Our target is a DUF1877 domain-containing protein from Pseudomonadota, or possibly one domain of it: MSMTLWLNIRDDETYESNGEDHSAVFYLQEPLDALADKLNVTPLSAFYDDTDVRYNMDETGEFDDAEEGWPASAANWFPAEAVLSSVSVILDHLQTNPEALTTTDGWKQEDVIEDLTDFKSELERAAAQSKTVHLCIVM

Our binder is a nanobody, which starts out as: QLQLVESGGGLVQAGGSLRLSCTASGSTLSMGWFRQGPGKEREFVASINFVSGSTYYVDSVKGRFTISRDNAKNTLYLQMNSLKSEDTAVYYCAALALEDGEAYFHWGKGTRVTVSS

Predicted starting complex, target first:
Amino acid sequence: MSMTLWLNIRDDETYESNGEDHSAVFYLQEPLDALADKLNVTPLSAFYDDTDVRYNMDETGEFDDAEEGWPASAANWFPAEAVLSSVSVILDHLQTNPEALTTTDGWKQEDVIEDLTDFKSELERAAAQSKTVHLCIVM
Amino acid sequence: QLQLVESGGGLVQAGGSLRLSCTASGSTLSMGWFRQGPGKEREFVASINFVSGSTYYVDSVKGRFTISRDNAKNTLYLQMNSLKSEDTAVYYCAALALEDGEAYFHWGKGTRVTVSS
């Protein structure tokens, strides 16, 4: 199955996203986590949230309002500043070090740079408002 | 291919405790427990992010069940206390894994928990 990442920003009991796919970051998770370790920052996969996957895989289970999605309280959320810190360090490294990532079929370092640039823009706005976010795994 | 092996199920009296274990044959992003009671659909119970340690529980088990991990053993635990008859189910270990450009959600075979009144 195909999966991607969306940045969700918590708004009380709901959340917002721009609905942009960030598949390069998802599929290059292993080399990105290795890079995060080398750069001494929190790996991006620590900020992943599987709530959307859980609701889809258990569509007949007895969650509140299963057909209407999931409430923000069903998920884990992280300070936008913490996520921004990791994204910024990783992105800066990739922009200044060509071929720093070992890549896989169909995904290139430039694709990751595009994804992280988009994350950074949204994270800066969320952090300025002291909001919480997560990297939502979406099928 | 990722393998998940559950253990720890059994028969227990209401108010009792059980600990479930699930060992994964490789790295995972997230692991969790689902259950399927008699005549019911499979439902989520608890999950943990293996990188961050973040946990989530369905409301019906909060305060009674504790999910935890041992990263050195690739093992997930579910400590179940104050068991009720409605907790009777087959409990399935599940994992989200990324392997060589593929993403999949993997299920164990399940372990039966029966809570007698």
């Amino acid at each position: 199955m195909s999966m991607t990442l969306w940045l969700n920003i918590r708004d009380d009991e709901t959340y917002e996203s721009n609905g942009e796919d960030h598949s390069a970051v998802f599929y290059l998770q292993e080399p990105l986590d290795a890079l995060a370790d080398k750069l001494n920052v929190t790996p991006l996969s620590a900020f992943y949230d599987d709530t959307d996957v859980r609701y889809n895989m258990d569509e007949t289970g007895e969650f509140d309002d299963a057909e209407e999605g999931w409430p923000a309280s069903a998920a884990n959320w992280f300070p936008a500043e913490a996520v921004l810190s990791s994204v910024s360090v990783i992105l800066d490294h990739l922009q200044t070090n060509p071929e720093a990532l070992t890549t896989t079929d169909g995904w290139k370092q430039e694709d990751v740079i595009e994804d992280l640039t988009d994350f950074k823009s949204e994270l800066e706005r969320a952090a300025a408002q002291s909001k919480t976010v997560h990297l939502c795994i979406v099928m | 291919q990722l393998q998940l092996v559950e253990s720890g199920g059994g028969l227990v009296q209401a108010g009792g405790s059980l600990r479930l274990s699930c060992t994964a044959s490789g790295s995972t992003l997230s692991m969790g427990w689902f259950r399927q009671g008699p005549g019911k659909e499979r439902e989520f119970v608890a999950s943990i992010n293996f990188v961050s340690g973040s946990t989530y529980y369905v409301d019906s088990v909060k305060g009674r069940f504790t999910i935890s991990r041992d990263n050195a053993k690739n093992t997930l635990y579910l400590q179940m206390n104050s068991l009720k008859s409605e907790d009777t189910a087959v409990y399935y270990c599940a994992a989200l894994a990324l392997e060589d450009g593929e993403a999949y959600f993997h299920w164990g075979k399940g372990t039966r928990v029966t809570v007698s009144s």

We number sequentially along each chain, without an antibody scheme. All structures and binding changes here are computed predictions, unconfirmed by measurement.

Let's look at the site. The target offers a hydrophobic patch of Met3, Phe26, Tyr27 and Ile137, covered by the binder's Leu96, Leu98 and Ala103. A more polar target stretch, from helical Ser45 and Ala46 into a loop bearing Asp49 and Asp50, meets the binder's Ser30, Asn49, Val51 and Ser52. The target helix carrying Val53, Arg54 and Met57 supports several binder aromatics, and the target's Ala74 and Asn76 provide further contacts.

Each step mutates the best binder so far, which we call the reference.

## Step 1: S54N

Following S54N, the target is predicted to be bound worse than by the starting reference. The binder's Ser54 rests against target Asn76, whereas the asparagine variant cannot be placed reliably. The longer amide may fit poorly there, and we keep serine.

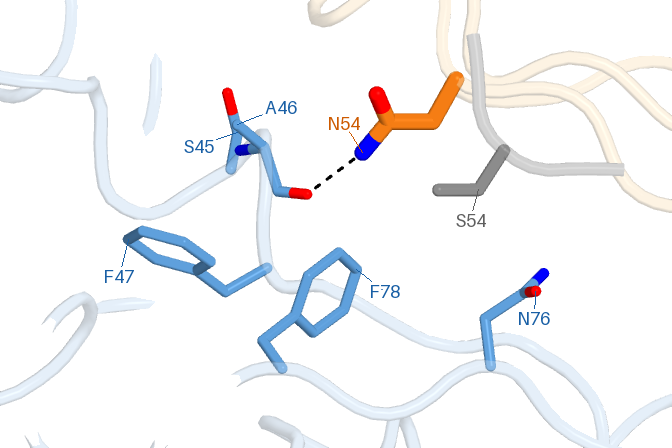
S54N, with the old side chain in gray, the new one in orange, and target residues including Ala46, Asn76 and Phe78 in blue. Throughout, dashed lines are the polar contacts of just the one model drawn; the text counts only contacts that most of the models share.

## Step 2: S52N

S52N leaves the binder's predicted hold looser than the reference's. Its Ser52 lies against target Ala46, and with asparagine no dependable binding geometry emerges. A close approach to a helix may leave little spare room, so serine stays.

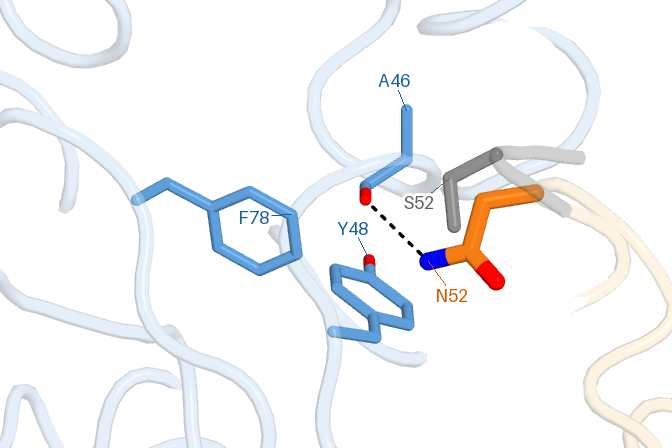
S52N with target Ala46, Tyr48 and Phe78.

## Step 3: S52T

What S52T does, basically, is sharply reduce predicted binding. Threonine retains the hydroxyl but adds a methyl group near the backbone, and the pose is again uncertain. Both replacements are bigger than serine, suggesting a tight fit against target Ala46 where branching is especially costly. We keep Ser52.

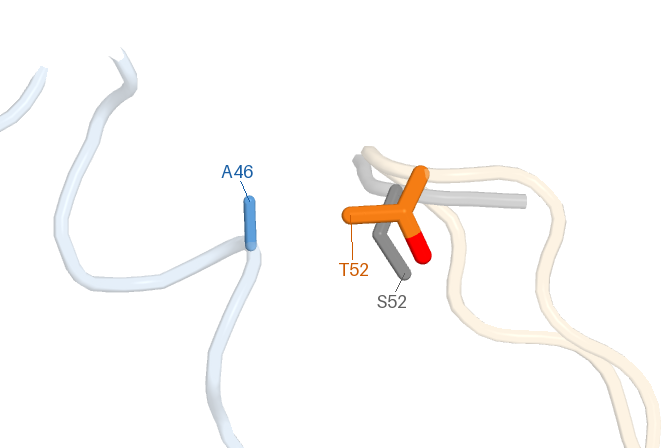
S52T laid onto the reference pose, beside target Ala46.

## Step 4: T55G

The T55G variant's modelled grip is about the same as before. The binder's Thr55 only grazes target Asn76, and glycine makes no lasting contact, so this side chain probably contributes little. Elsewhere, binder Val51 picks up target Pro43, while binder Glu41 approaches the like charge of target Glu59. With no net gain, the reference stands.

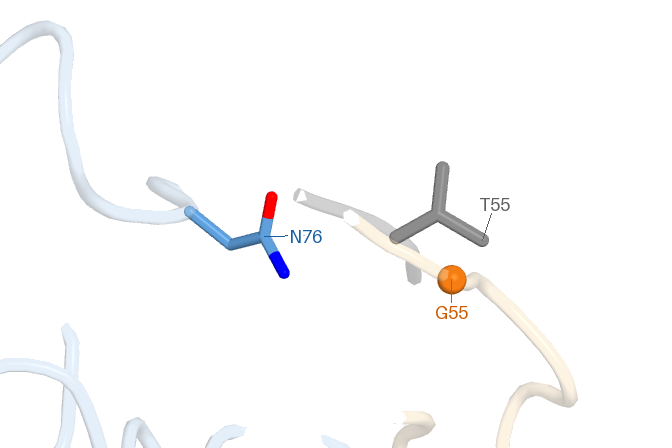
T55G beside target Asn76.

## Step 5: V51I

If V51I is made, binding is expected to be poorer. The binder's Val51 sits against target Ser45 and Ala46. Isoleucine adds just one carbon, yet the variant has no trustworthy pose. Crowding against the helix is a possible reason, and we keep valine.

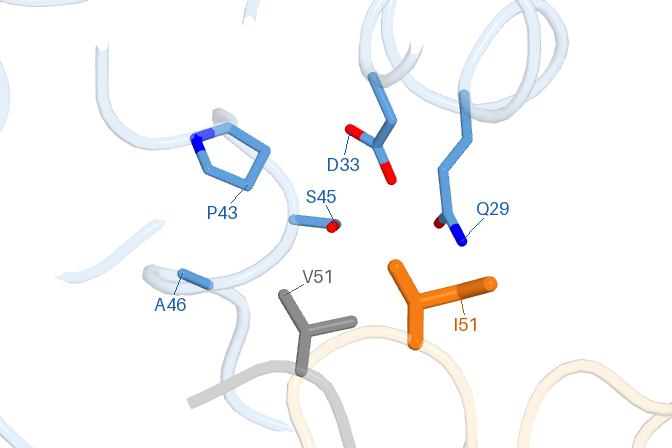
V51I with target Gln29, Asp33, Pro43, Ser45 and Ala46.

## Step 6: S30K

Following S30K, computed binding is greatly reduced. The binder's Ser30 hydrogen-bonds to target Asp50, so you might expect lysine to form a salt bridge. Instead, the complex becomes uncertain. Perhaps lysine cannot place its charge well enough to repay the loss of surrounding water. The reference is unchanged.

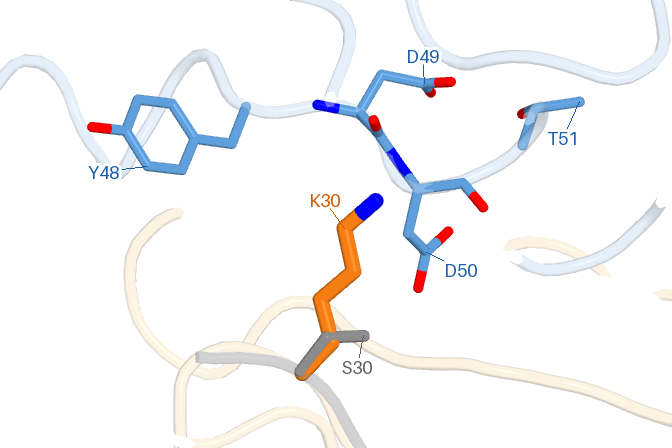
S30K laid onto the reference pose, with target Tyr48, Asp49, Asp50 and Thr51.

## Step 7: L98I

Following L98I, the target is predicted to be bound better than by the reference. Both side chains nestle against target Phe26 and Tyr27, but now the binder's Ala103 also reaches Tyr27. Moving the branch point preserves the hydrophobic character and may let this binder loop settle more snugly on the rings. We carry L98I forward.

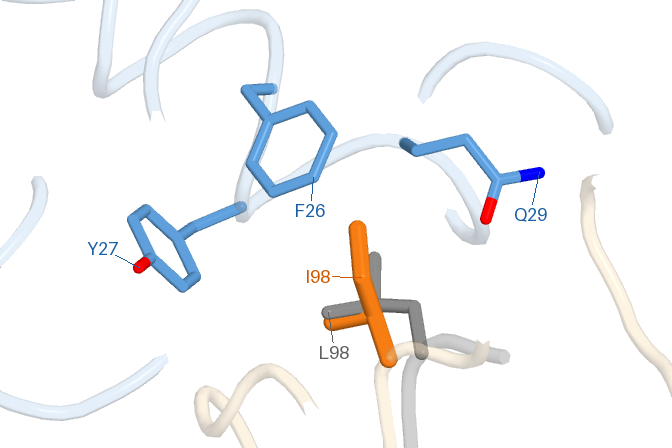
L98I with target Phe26, Tyr27 and Gln29.

## Step 8: Y56L

Y56L leaves the modelled hold tighter than the reference's. The binder's Tyr56 leans on target Arg54 and Ala74, whereas leucine meets Ala75 and Asn76 in the adjoining target loop. A compact aliphatic side chain seems to suit that surface, enough to outweigh losing the ring's contacts. Y56L joins L98I in the reference.

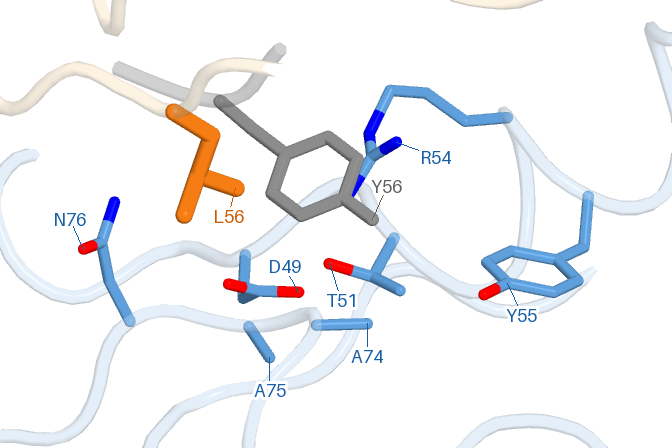
Y56L with target residues including Arg54, Ala74, Ala75 and Asn76.

## Step 9: N49D

What N49D does is cut predicted binding severely. The binder's Asn49 hydrogen-bonds to the backbone of target Ser45, and the variant finds no convincing pose. Aspartate has nearly the same shape, but it cannot donate a hydrogen bond, and it brings negative charge toward an acidic stretch. Either could explain the loss, and we keep asparagine.

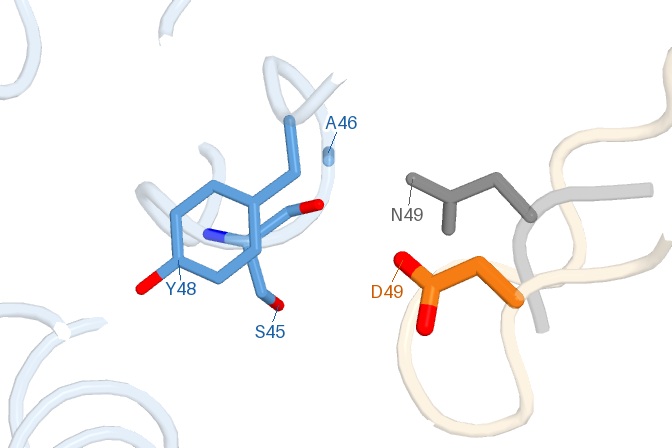
N49D with target Ser45, Ala46 and Tyr48.

## Step 10: A103Y

The A103Y variant's computed grip is far looser than before. The binder's Ala103 tucks among target Met3, Phe26 and Tyr27, while its backbone hydrogen-bonds to that of target Met1. With tyrosine, the binder has no reliable placement. A space that suits a methyl group probably cannot take a ring, so alanine stays.

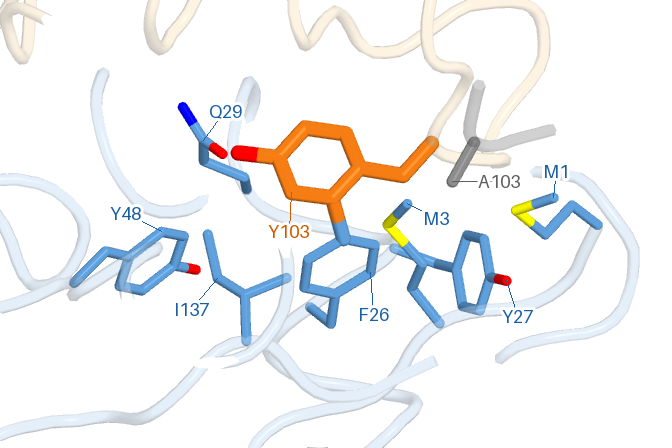
A103Y with target residues including Met1, Met3, Phe26 and Tyr27.

## Step 11: V51L

If V51L is made, binding is expected to be much poorer. In this reference, binder Val51 fits against target Pro43, Ser45 and Ala46. Leucine merely brushes target Gln29, Asp33 and Ser45. Its longer shape apparently cannot use the same seat, and we leave it behind.

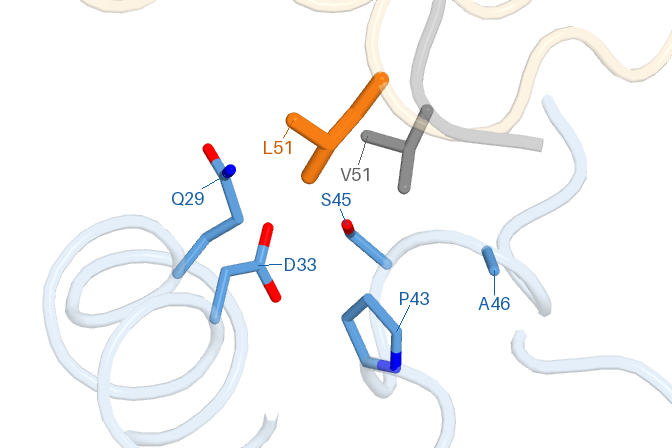
V51L with target Gln29, Asp33, Pro43, Ser45 and Ala46.

## Step 12: V51I

Following V51I, now on the Y56L+L98I reference, predicted binding is reduced. Isoleucine retains valine's contacts with target Pro43, Ser45 and Ala46, although binder Arg42 loses its packing against target Glu59. The local contacts don't explain the drop, but it agrees with step 5, and valine stays.

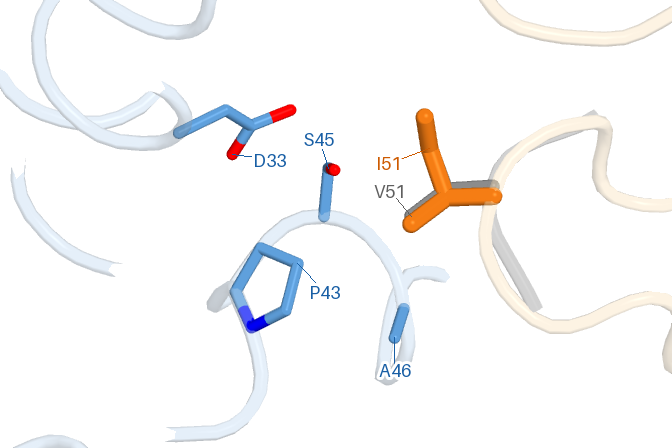
V51I with target Asp33, Pro43, Ser45 and Ala46.

## Step 13: A103F

Following A103F, the target is predicted to be bound far worse than by the reference. Alanine's fit among target Met3, Phe26 and Tyr27 again gives way to an uncertain pose. Phenylalanine lacks tyrosine's hydroxyl, so their shared bulk is the likely problem. We keep alanine.

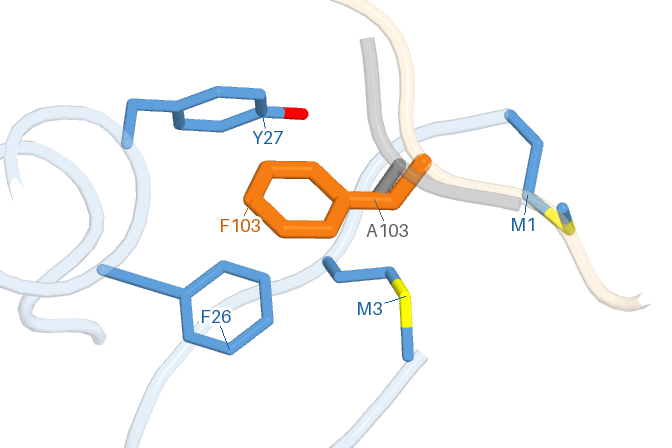
A103F with target Met1, Met3, Phe26 and Tyr27.

## Step 14: S47Y

S47Y leaves the computed hold much looser than the reference's. The binder's Ser47 only skims target Asp50 and Arg54, and the tyrosine variant has no well-defined pose. Light contact need not mean free space, and there may simply be no room for a ring. Serine stays.

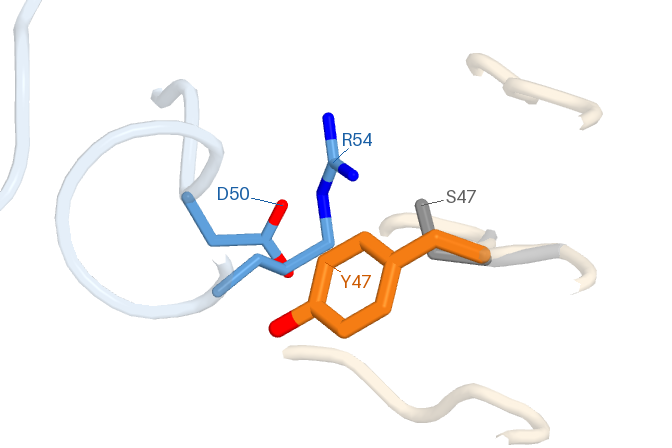
S47Y laid onto the reference pose, with target Asp50 and Arg54.

## Step 15: S30F

What S30F does, basically, is give predicted binding a large boost. The binder trades serine's hydrogen bond to target Asp50 for packing against target Tyr48, Asp49, Asp50 and Ile137. The ring seems to bridge the acidic loop and the hydrophobic patch, which suggests that size alone is not lysine's problem in step 6.

Farther off, binder Glu41 meets target Thr60, and binder Arg42 hydrogen-bonds to the backbones of target Met57 and Glu59, while binder Val51 lets go of target Pro43. These shifts may also matter. We carry S30F forward.

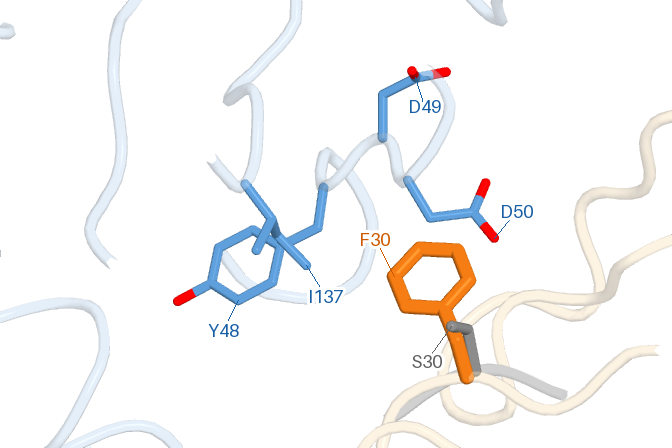
S30F with target Tyr48, Asp49, Asp50 and Ile137.

## Step 16: L29Y

The L29Y variant's modelled grip is looser than before. The binder's Leu29 touches target Gln29 and Tyr48, and tyrosine keeps only Gln29. Target Phe26 exchanges binder Ala103 for binder Leu96, and binder Val51 regains target Pro43. The larger ring appears to rearrange the packing at a net cost, so we keep leucine.

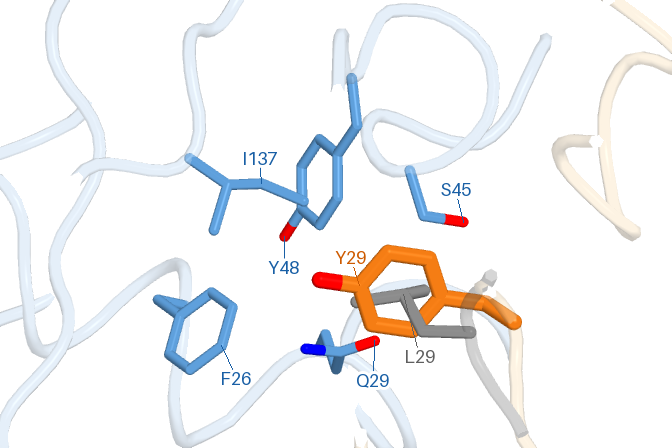
L29Y with target residues including Phe26, Gln29 and Tyr48.

## Step 17: N49P

If N49P is made, binding is expected to be far poorer. Proline cannot reproduce asparagine's hydrogen bond to the backbone of target Ser45, and no credible pose results. It may also distort the binder's backbone, but the missing donor is what it shares with aspartate. Asparagine stays.

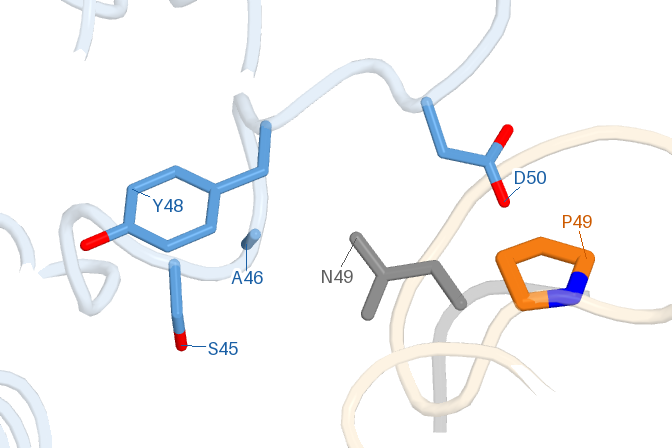
N49P with target Ser45, Ala46, Tyr48 and Asp50.

## Step 18: V51S

Following V51S, computed binding is essentially unaltered. Valine contacts target Ser45 and Ala46, while serine gives up Ala46 but stays against Ser45 and hydrogen-bonds to it. The new bond plausibly offsets the lost packing. With no clear advantage, the reference stands.

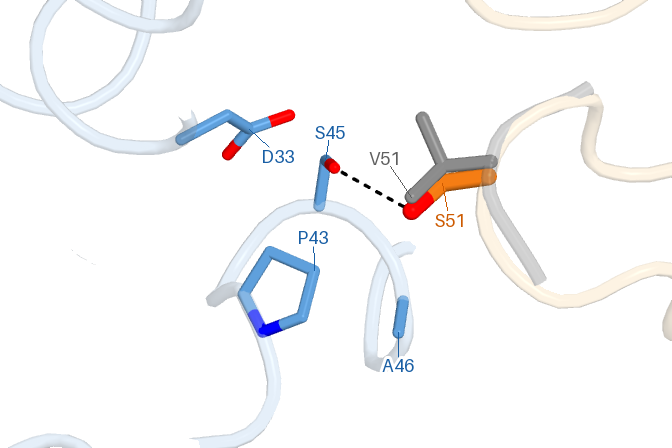
V51S with target Asp33, Pro43, Ser45 and Ala46.

## What this target wants

The top-ranked design is S30F+Y56L+L98I, predicted to bind far better than the start, with a confidently modelled interface. Its sequence is: QLQLVESGGGLVQAGGSLRLSCTASGSTLFMGWFRQGPGKEREFVASINFVSGSTLYVDSVKGRFTISRDNAKNTLYLQMNSLKSEDTAVYYCAALAIEDGEAYFHWGKGTRVTVSS

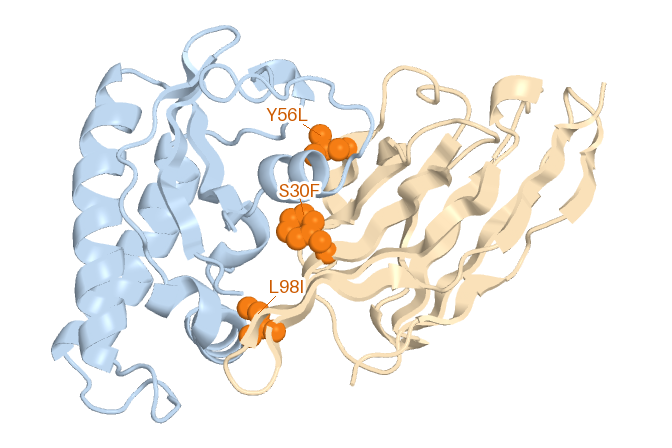
The whole final complex, with the target in pale blue, the binder in pale orange and the S30F+Y56L+L98I side chains as orange spheres.

So, the predictions favor hydrophobic side chains of particular shapes. The largest gain comes from binder Phe30, reaching from the target's acidic loop to its Ile137. Binder Ile98 suits target Phe26 and Tyr27, binder Leu56 suits target Ala75 and Asn76, and leucine is preferred to tyrosine at binder position 29. The key polar preference is binder Asn49, with its hydrogen bond to the backbone of target Ser45.

The binder's Leu96 also covers the hydrophobic patch, its Phe34, Phe44, Phe105 and Trp107 line the target helix around Arg54 and Met57, and its Arg42 forms a salt bridge with target Glu59. No step tests alternatives at those positions.

Elsewhere on the binder, the predictions favor staying small: alanine at 103, serine at 47, 52 and 54, and valine or serine at 51. They argue against extra bulk at those positions, against losing the amide at 49, and against placing lysine at 30 simply because an aspartate is nearby.